The surface that this binder covers is a mostly helical face of the Sensor of ECF-type sigma factor from Planktosalinus, where lysines and arginines lie among aromatic and aliphatic side chains. The binder is a 68-residue minibinder with three helices. Everything said here about structures and binding comes from computed predictions, and none of it is measured.

Target sequence: MKKTTILFILALSVVSIGFGQKKSHDEIKALKTAFITQQLELTSSEAEKFWPVYNSYDSEIHKLRKEYRDHVKTAFEGDMDTVSQQDAAEILQHIKQHREKENRLETQLESDLVKQLGAKRVLKLKKAEYDFKMQLLKKYRGRKK

Starting design: EDFEYLSYEQKLILRDAAKEAKEKLGPLGASDEEITAAAVKKFIQIAPNSTPFQVLDAIDFVEELLKQ

Modelled complex:
């Protein structure tokens, strides 16, 4: 679905529950991008280097988490009493490999960004990511008044 | 029904957080909205790598749990 000028304007204020979170994916990414840029006080030059690295990580972690969720979904939603010992071992190995892959991606991102911006700004990034999620929750708490 | 972005492990975390929030806040007269917000706040705090999309799904998931 194409975004309209109205949806673009709304991207700076509040995620509309009437749009559904699945349909608002690009809108939330735009809000997050604007929020992080502001919180880290990125110059244009810094933003040109930061966002390709951050977005590459975001794409890879999203793909990894989707593959993991799809892979283990039927195992955890099914009857565990019917899971064979061998199937259980394979699932446990996949869970372990997933954690290792996530950790490797996260560690690489942090290392790359510390080189670009220094440790203080990377810490500010973690705070900004937390604060953005809290702002989404704060808007939820106000929607039914 | 579908919570596209939530993993099984995250649903377990949210179920426990919702139960804790209801036990603490229910006797104080908290609304389902207040209990949901408390549970999702706990989720954000203990799952710092969660995404904004997972937070939005978490809200809907806890709301559905409280309606049961």
């Amino acid at each position: 679905m194409k975004k309209t000028t109205i949806l673009f304007i709304l991207a700076l204020s509040v995620v509309s529950i009437g749009f559904g979170q699945k349909k608002s994916h690009d809108e939330i990414k735009a809000l997050k991008t604007a929020f992080i840029t502001q919180q880290l006080e990125l110059t244009s030059s810094e933003a040109e280097k930061f966002w390709p690295v951050y977005n590459s990580y975001d794409s890879e972690i999203h793909k990894l988490r989707k593959e993991y969720r799809d892979h283990v979904k039927t195992a955890f939603e099914g009857d565990m009493d019917t899971v064979s010992q061998q199937d259980a071992a394979e699932i446990l190995q996949h869970i372990k490999q997933h954690r290792e892959k996530e950790n490797r991606l996260e560690t690489q991102l942090e290392s790359d960004l510390v080189k670009q911006l220094g440790a203080k700004r990377v810490l500010k990034l973690k705070k900004a990511e937390y604060d953005f999620k809290m702002q989404l929750l704060k808007k939820y708490r106000g929607r039914k008044k | 029904e579908d919570f596209e972005y939530l993993s099984y492990e995250q649903k377990l975390i949210l179920r426990d957080a919702a139960k804790e929030a209801k036990e603490k806040l229910g006797p104080l007269g908290a609304s389902d909205e207040e209990i949901t917000a408390a549970a999702v706040k706990k989720f954000i705090q203990i799952a710092p790598n969660s995404t904004p999309f997972q937070v939005l799904d978490a809200i809907d998931f806890v709301e559905e749990l409280l309606k049961q």

Each step edits the current lead, meaning the best design so far, and is compared with it.

Step 1 is L56S, in the binder's third helix, where Leu56 rests against the target's Ile28. The variant comes out behind in the prediction. Serine only grazes Ile28, and the binder also loses contacts with target Arg141 and Arg143. A short polar side chain probably covers this hydrophobic spot less well than leucine.

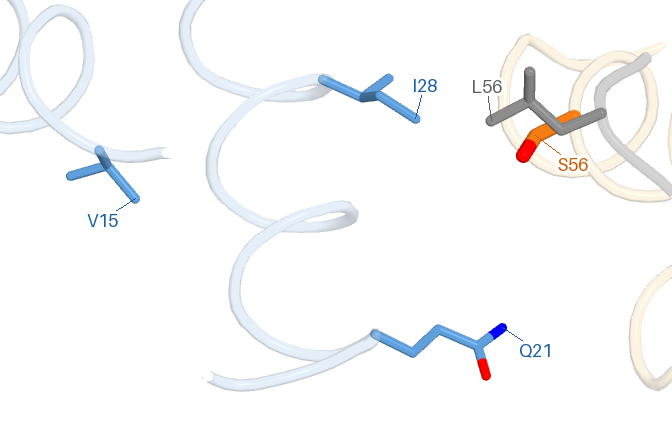
L56S near target Val15, Gln21 and Ile28, with the old side chain in gray, the new one in orange and target residues in blue. Dashes in these pictures mark polar contacts in a single prediction; the text goes by what most predictions agree on, which may be fewer bonds.

Step 2, V55F, changes the neighboring valine, which lies against the target's Lys133. This edit is predicted to diminish binding greatly. The ring meets target Leu136 and Leu137 instead, while binder Phe53 leaves target Ile28 and binder Ile59 leaves target Leu137. Phenylalanine seems too bulky here, disturbing the fit along the third helix.

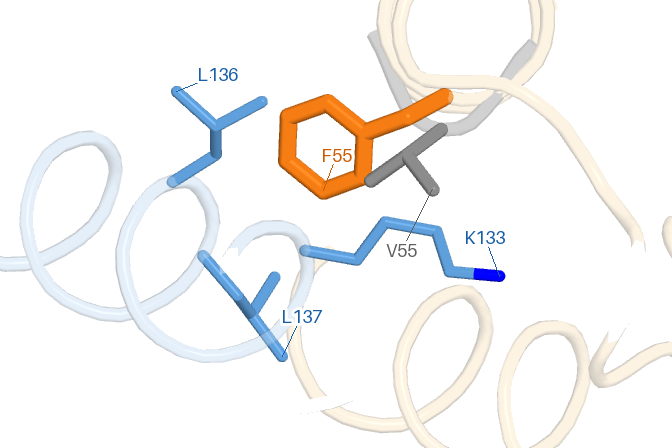
V55F with target Lys133, Leu136 and Leu137.

Step 3 combines D2H/I44W/S50G. Binder Asp2 has no lasting contact with the target, while Ile44, in the second helix, sits among target Tyr130, Lys133, Met134 and Leu137. Binder Ser50, in the following loop, hydrogen-bonds to Lys133 through both backbone and side chain. The variant scores far below the current lead, and the prediction cannot place it reliably on the target. Tryptophan may crowd its site, and glycine removes a hydroxyl and may loosen the loop, but the effects cannot be separated.

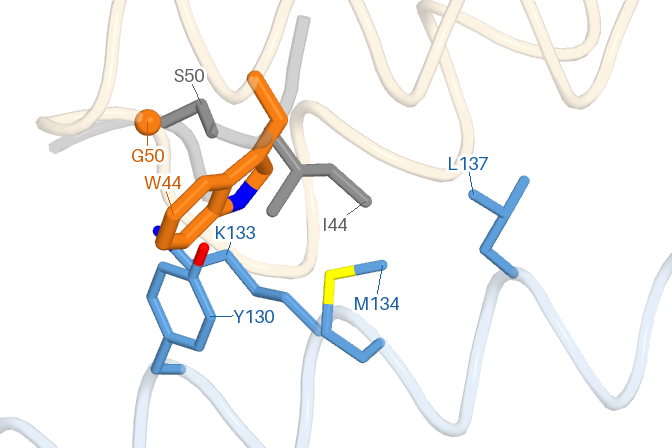
I44W and S50G with target Tyr130, Lys133, Met134 and Leu137.

Step 4 makes S50L alone, replacing the same serine that bonds to target Lys133. It comes out far behind in the prediction, again without a dependable binding arrangement. Leucine is larger and cannot form a side-chain hydrogen bond, which suggests that this loop position needs a small polar residue.

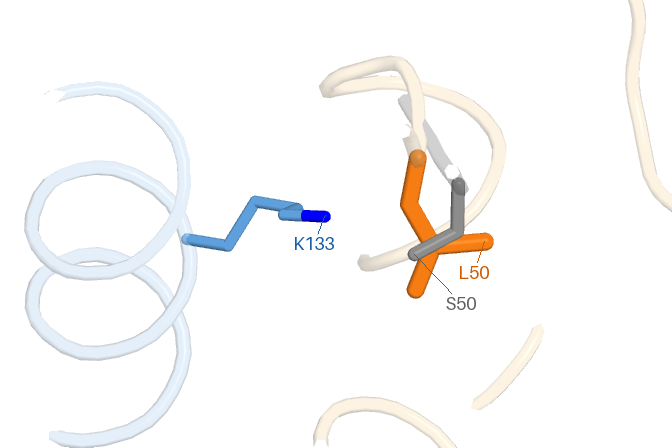
S50L beside target Lys133, with the variant laid onto the earlier design's pose.

Step 5 is Y8F/D16E/P52A. In the binder's first helix, Tyr8 leans on target Phe76 and Asp16 has no regular partner on the target. Pro52 starts the binder's third helix against target Phe132 and Leu136. Predicted binding is about unchanged, so the edits are not kept. Phe8 still meets Phe76, suggesting that the hydroxyl is dispensable, and Glu16 stays out of the interface. Ala52 keeps Phe132 but gives up Leu136, at no evident net cost.

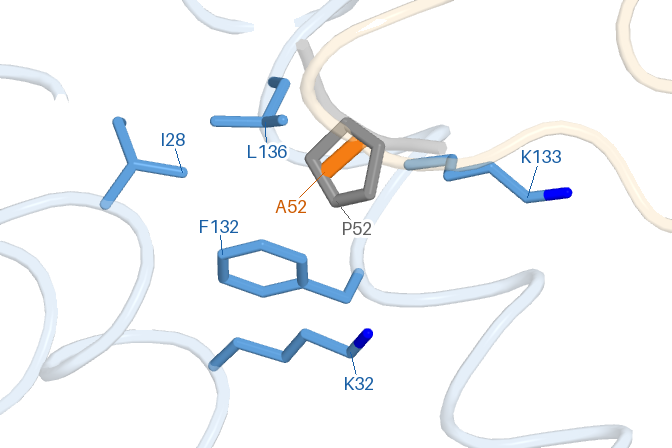
P52A with target Ile28, Lys32, Phe132, Lys133 and Leu136.

Step 6, Y8D/A37F/S50Q, replaces the tyrosine on target Phe76, a second-helix alanine against target Arg141, and the serine bonded to target Lys133. The result scores far below the current lead. Asp8 loses Phe76, and Gln50 retains only the backbone bond to Lys133, although Phe37 spreads over target Leu137, Lys138 and Arg141. The lost aromatic packing, the lost serine bond or the added bulk could each be responsible.

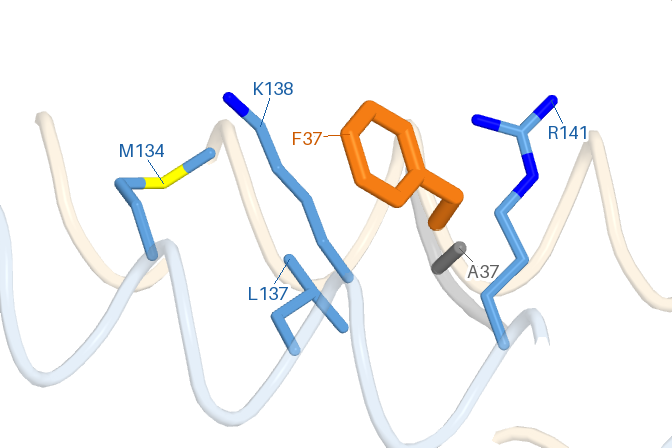
A37F with target Met134, Leu137, Lys138 and Arg141.

Step 7 brings Y8F/A17L/N49S. Binder Tyr8 contacts target Phe76, and Ala17, in the same helix, lies outside the interface. The binder's loop residue Asn49 has a backbone hydrogen bond to target Arg65 and also bonds to target Glu106. This set comes out ahead in the prediction and becomes the current lead. Phe8 keeps Phe76, Ser49 keeps Arg65 but releases Glu106, and binder Leu56 gains target Leu136. Leu17 makes no lasting target contact, though it might steady the binder's own fold. The contacts do not clearly explain the gain.

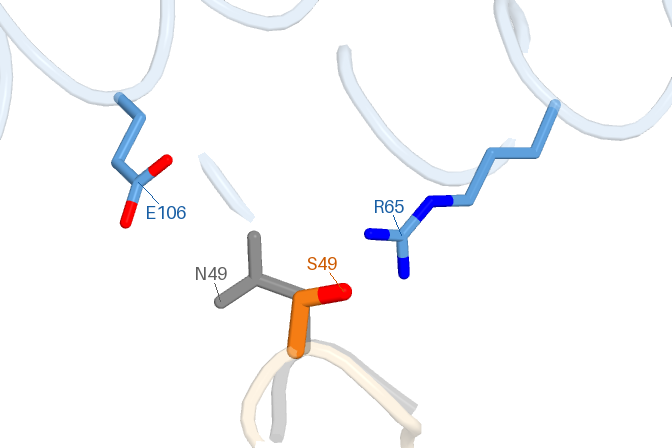
N49S with target Arg65 and Glu106.

Step 8, A37S, adds a hydroxyl to the alanine that touches target Arg141. The variant scores level with the current lead, which stays. Ser37 lies against Arg141 without adding a hydrogen bond, so it appears to act as just another small side chain.

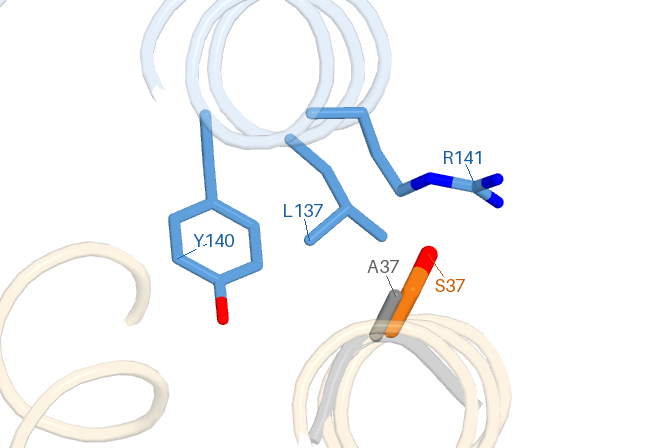
A37S with target Leu137, Tyr140 and Arg141.

Step 9 is Y5F/S7D/F53E. In the binder's opening loop, Tyr5 hydrogen-bonds to target His25 and Ser7 touches target Arg69. In its third helix, Phe53 covers target His25, Ile28 and Lys29. The prediction shows little difference, and the edits are dropped. Phe5 loses the bond and only brushes Arg69, while Asp7 contacts target Tyr68 and Arg69. Glu53 bonds to His25 and keeps Ile28, but leaves Lys29. Gains and losses may cancel.

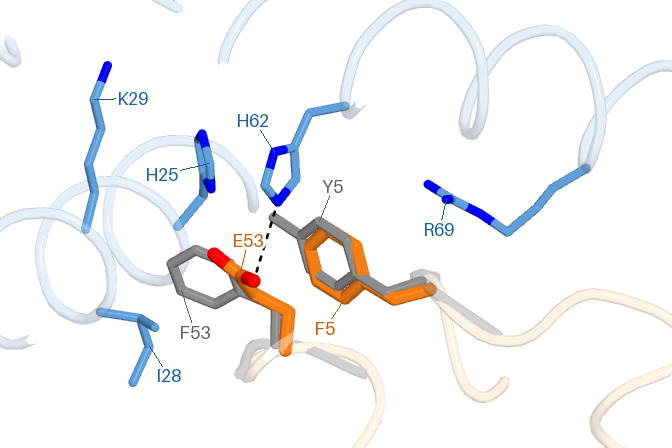
F53E and Y5F with target His25, Ile28, Lys29, His62 and Arg69.

Step 10 applies S7M to the loop serine beside target Arg69. The edit is predicted to boost binding and is carried forward. Methionine reaches across target Arg65, Tyr68, Arg69 and His98. Elsewhere, binder Gln54 gains a hydrogen bond to Arg65, and binder Glu34 a salt bridge with target Arg141. A long, flexible, nonpolar side chain probably suits the surface formed by the tyrosine ring and the arginines' hydrocarbon stems.

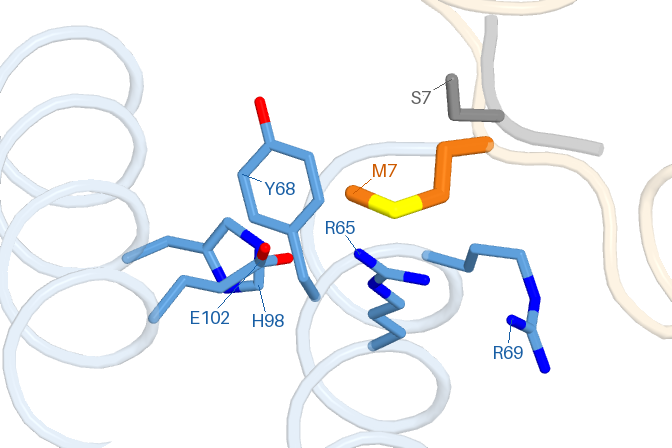
S7M with target Arg65, Tyr68, Arg69, His98 and Glu102.

Step 11, Q54L, replaces the third-helix glutamine that now bonds to target Arg65. It scores below the current lead. Leu54 finds no stable contact, and the binder's backbone bonds to the target rearrange, some lost and others gained. The likely cost is that leucine cannot accept a hydrogen bond from the arginine's charged tip.

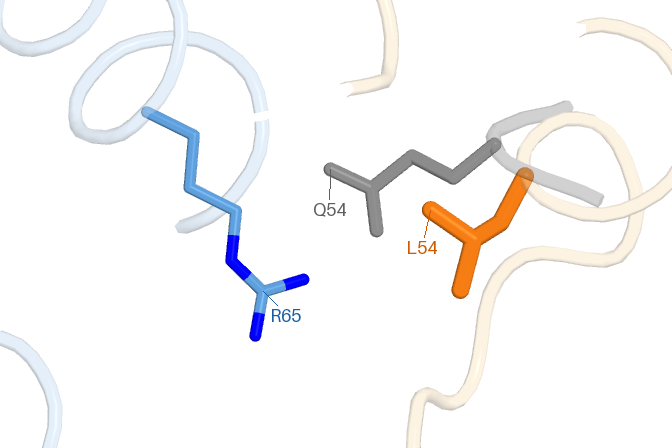
Q54L with target Arg65.

Step 12 combines E4P/A47V/Q54E. In the binder's loops, Glu4 has a backbone bond to target Arg69 and Ala47 just skims target Lys133. Binder Gln54 bonds to target Arg65. The prediction puts this variant ahead, and all three edits pass into the current lead. Glu54 lies along Arg65 and forms a salt bridge with it, Pro4 preserves the backbone bond, and Val47 remains marginal. Charge pairing is a plausible source of the gain, and proline may stiffen the loop, but no edit is tested alone.

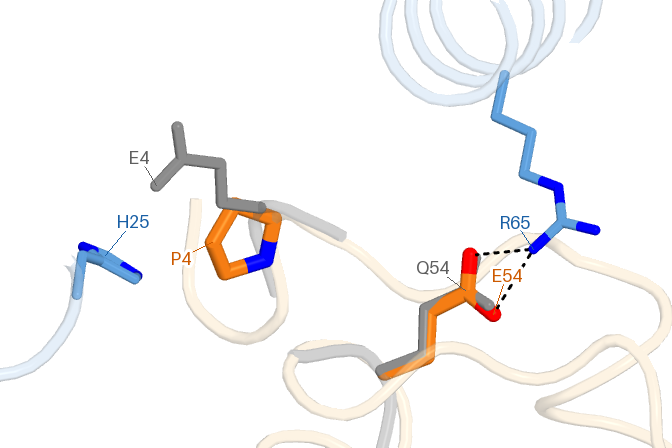
E4P and Q54E with target His25 and Arg65.

Step 13, F8M/Q45N/E63D, alters each of the binder's helices. Phe8 rests on target Phe76, Gln45 rests on target Tyr130, and Glu63 forms a salt bridge with target Lys144. The variant comes out about even in the prediction and is not kept. Met8 still covers Phe76, and Asn45 hydrogen-bonds to Tyr130. The shorter Asp63 loses its partner, while binder Asp60 gains a bond to the backbone of target Arg143. These sites seem tolerant, unless the effects offset one another.

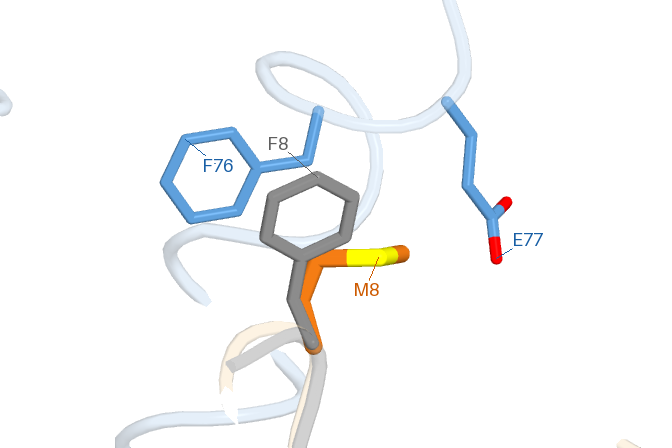
F8M with target Phe76 and Glu77.

Step 14 is K41L/F53E/D60E. In the binder's second helix, Lys41 lies against target Met134. In its third, Phe53 covers target His25, Ile28 and Lys29, and Asp60 bonds to target Tyr140. Predicted binding hardly moves, leaving the current lead in place. Leu41 adds target Leu137, and Glu53 trades Lys29 for hydrogen bonds to target His25 and His62, but Glu60 loses Tyr140. As in step 9, the histidines appear to let a polar residue stand in for the ring.

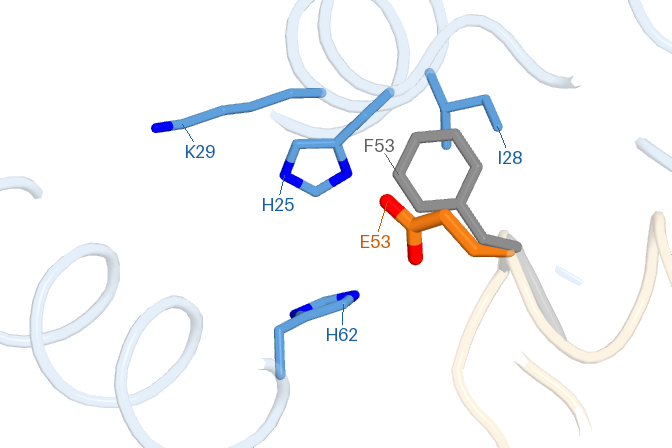
F53E with target His25, Ile28, Lys29 and His62.

Step 15, T51D, changes a loop threonine just before the binder's third helix, in only light contact with target Arg65 and Lys133. The edit is predicted to diminish binding sharply. Asp51 merely grazes Lys133, and backbone bonds vanish from binder Tyr5, Pro48 and Ser49 to target Arg69, Lys133 and Arg65, respectively. Threonine's own contacts do not explain so large a drop, and its role may be to hold the loop in shape.

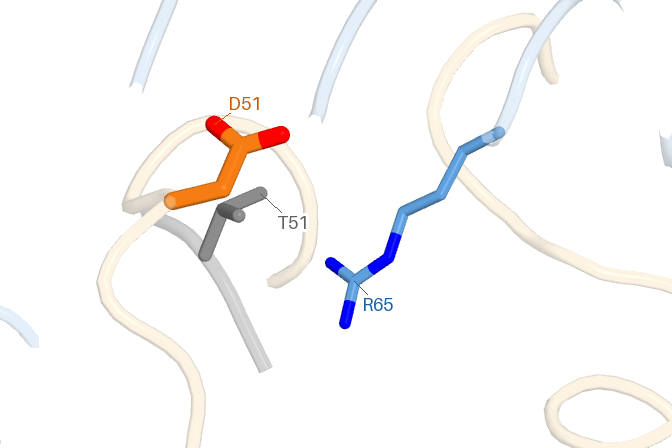
T51D with target Arg65.

Step 16 makes E9L/K11M/K41A. In the binder's first helix, Glu9 lies against target Tyr68 and hydrogen-bonds to it, and Lys11 forms a salt bridge with target Glu77. Binder Lys41 touches target Met134. The variant scores far below the current lead, and its position on the target is too uncertain to read contacts from. Removing the polar pairings while shortening the side chain on Met134 may take away too much support, though the share of each edit is unknown.

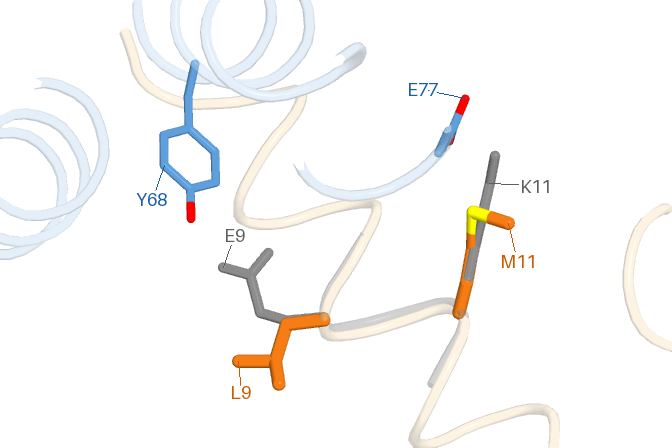
K11M and E9L near target Tyr68 and Glu77, with the variant laid onto the earlier design's pose.

The best design overall is the lead from step 12, which carries E4P/S7M/Y8F/A17L/A47V/N49S/Q54E. It comes out far ahead of the starting design in the prediction, and its interface is modelled with confidence.

Final design: EDFPYLMFEQKLILRDLAKEAKEKLGPLGASDEEITAAAVKKFIQIVPSSTPFEVLDAIDFVEELLKQ

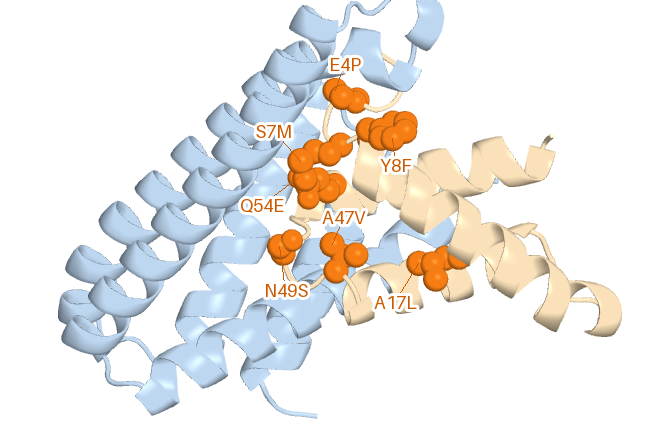
The whole final complex, with the target in pale blue, the binder in pale orange and the side chains that differ from the start as orange spheres.

The predictions favor a binder that combines fitted hydrophobic packing with well-placed loop hydrogen bonds. Binder Val40, Ile44, Val55 and Ile59 cover the target helix from Tyr130 to Tyr140 with medium-sized aliphatic side chains, and binder Leu56 covers target Ile28. The binder loop from Pro48 to Thr51 bonds to target Lys133 and Arg65, and does best with serine at 50 and threonine at 51.

Around target Arg65, Tyr68 and Arg69, the predictions favor a long nonpolar side chain at binder position 7 and a hydrogen-bond acceptor at 54, which is glutamate in the best design. That design also has a hydrophobic residue at 8 facing target Phe76, and retains Glu9 and Lys11 for target Tyr68 and Glu77. Binder position 37 accepts alanine or serine, and 53 appears to accept phenylalanine or glutamate.

The binder edits that the predictions disfavor on their own are an aromatic ring at 55, serine at 56, leucine at 50 or 54, and aspartate at 51, despite the positive charges nearby. Tryptophan at 44, aspartate at 8 and nonpolar residues at 9 and 11 are also suspect, though they are tested only alongside other edits.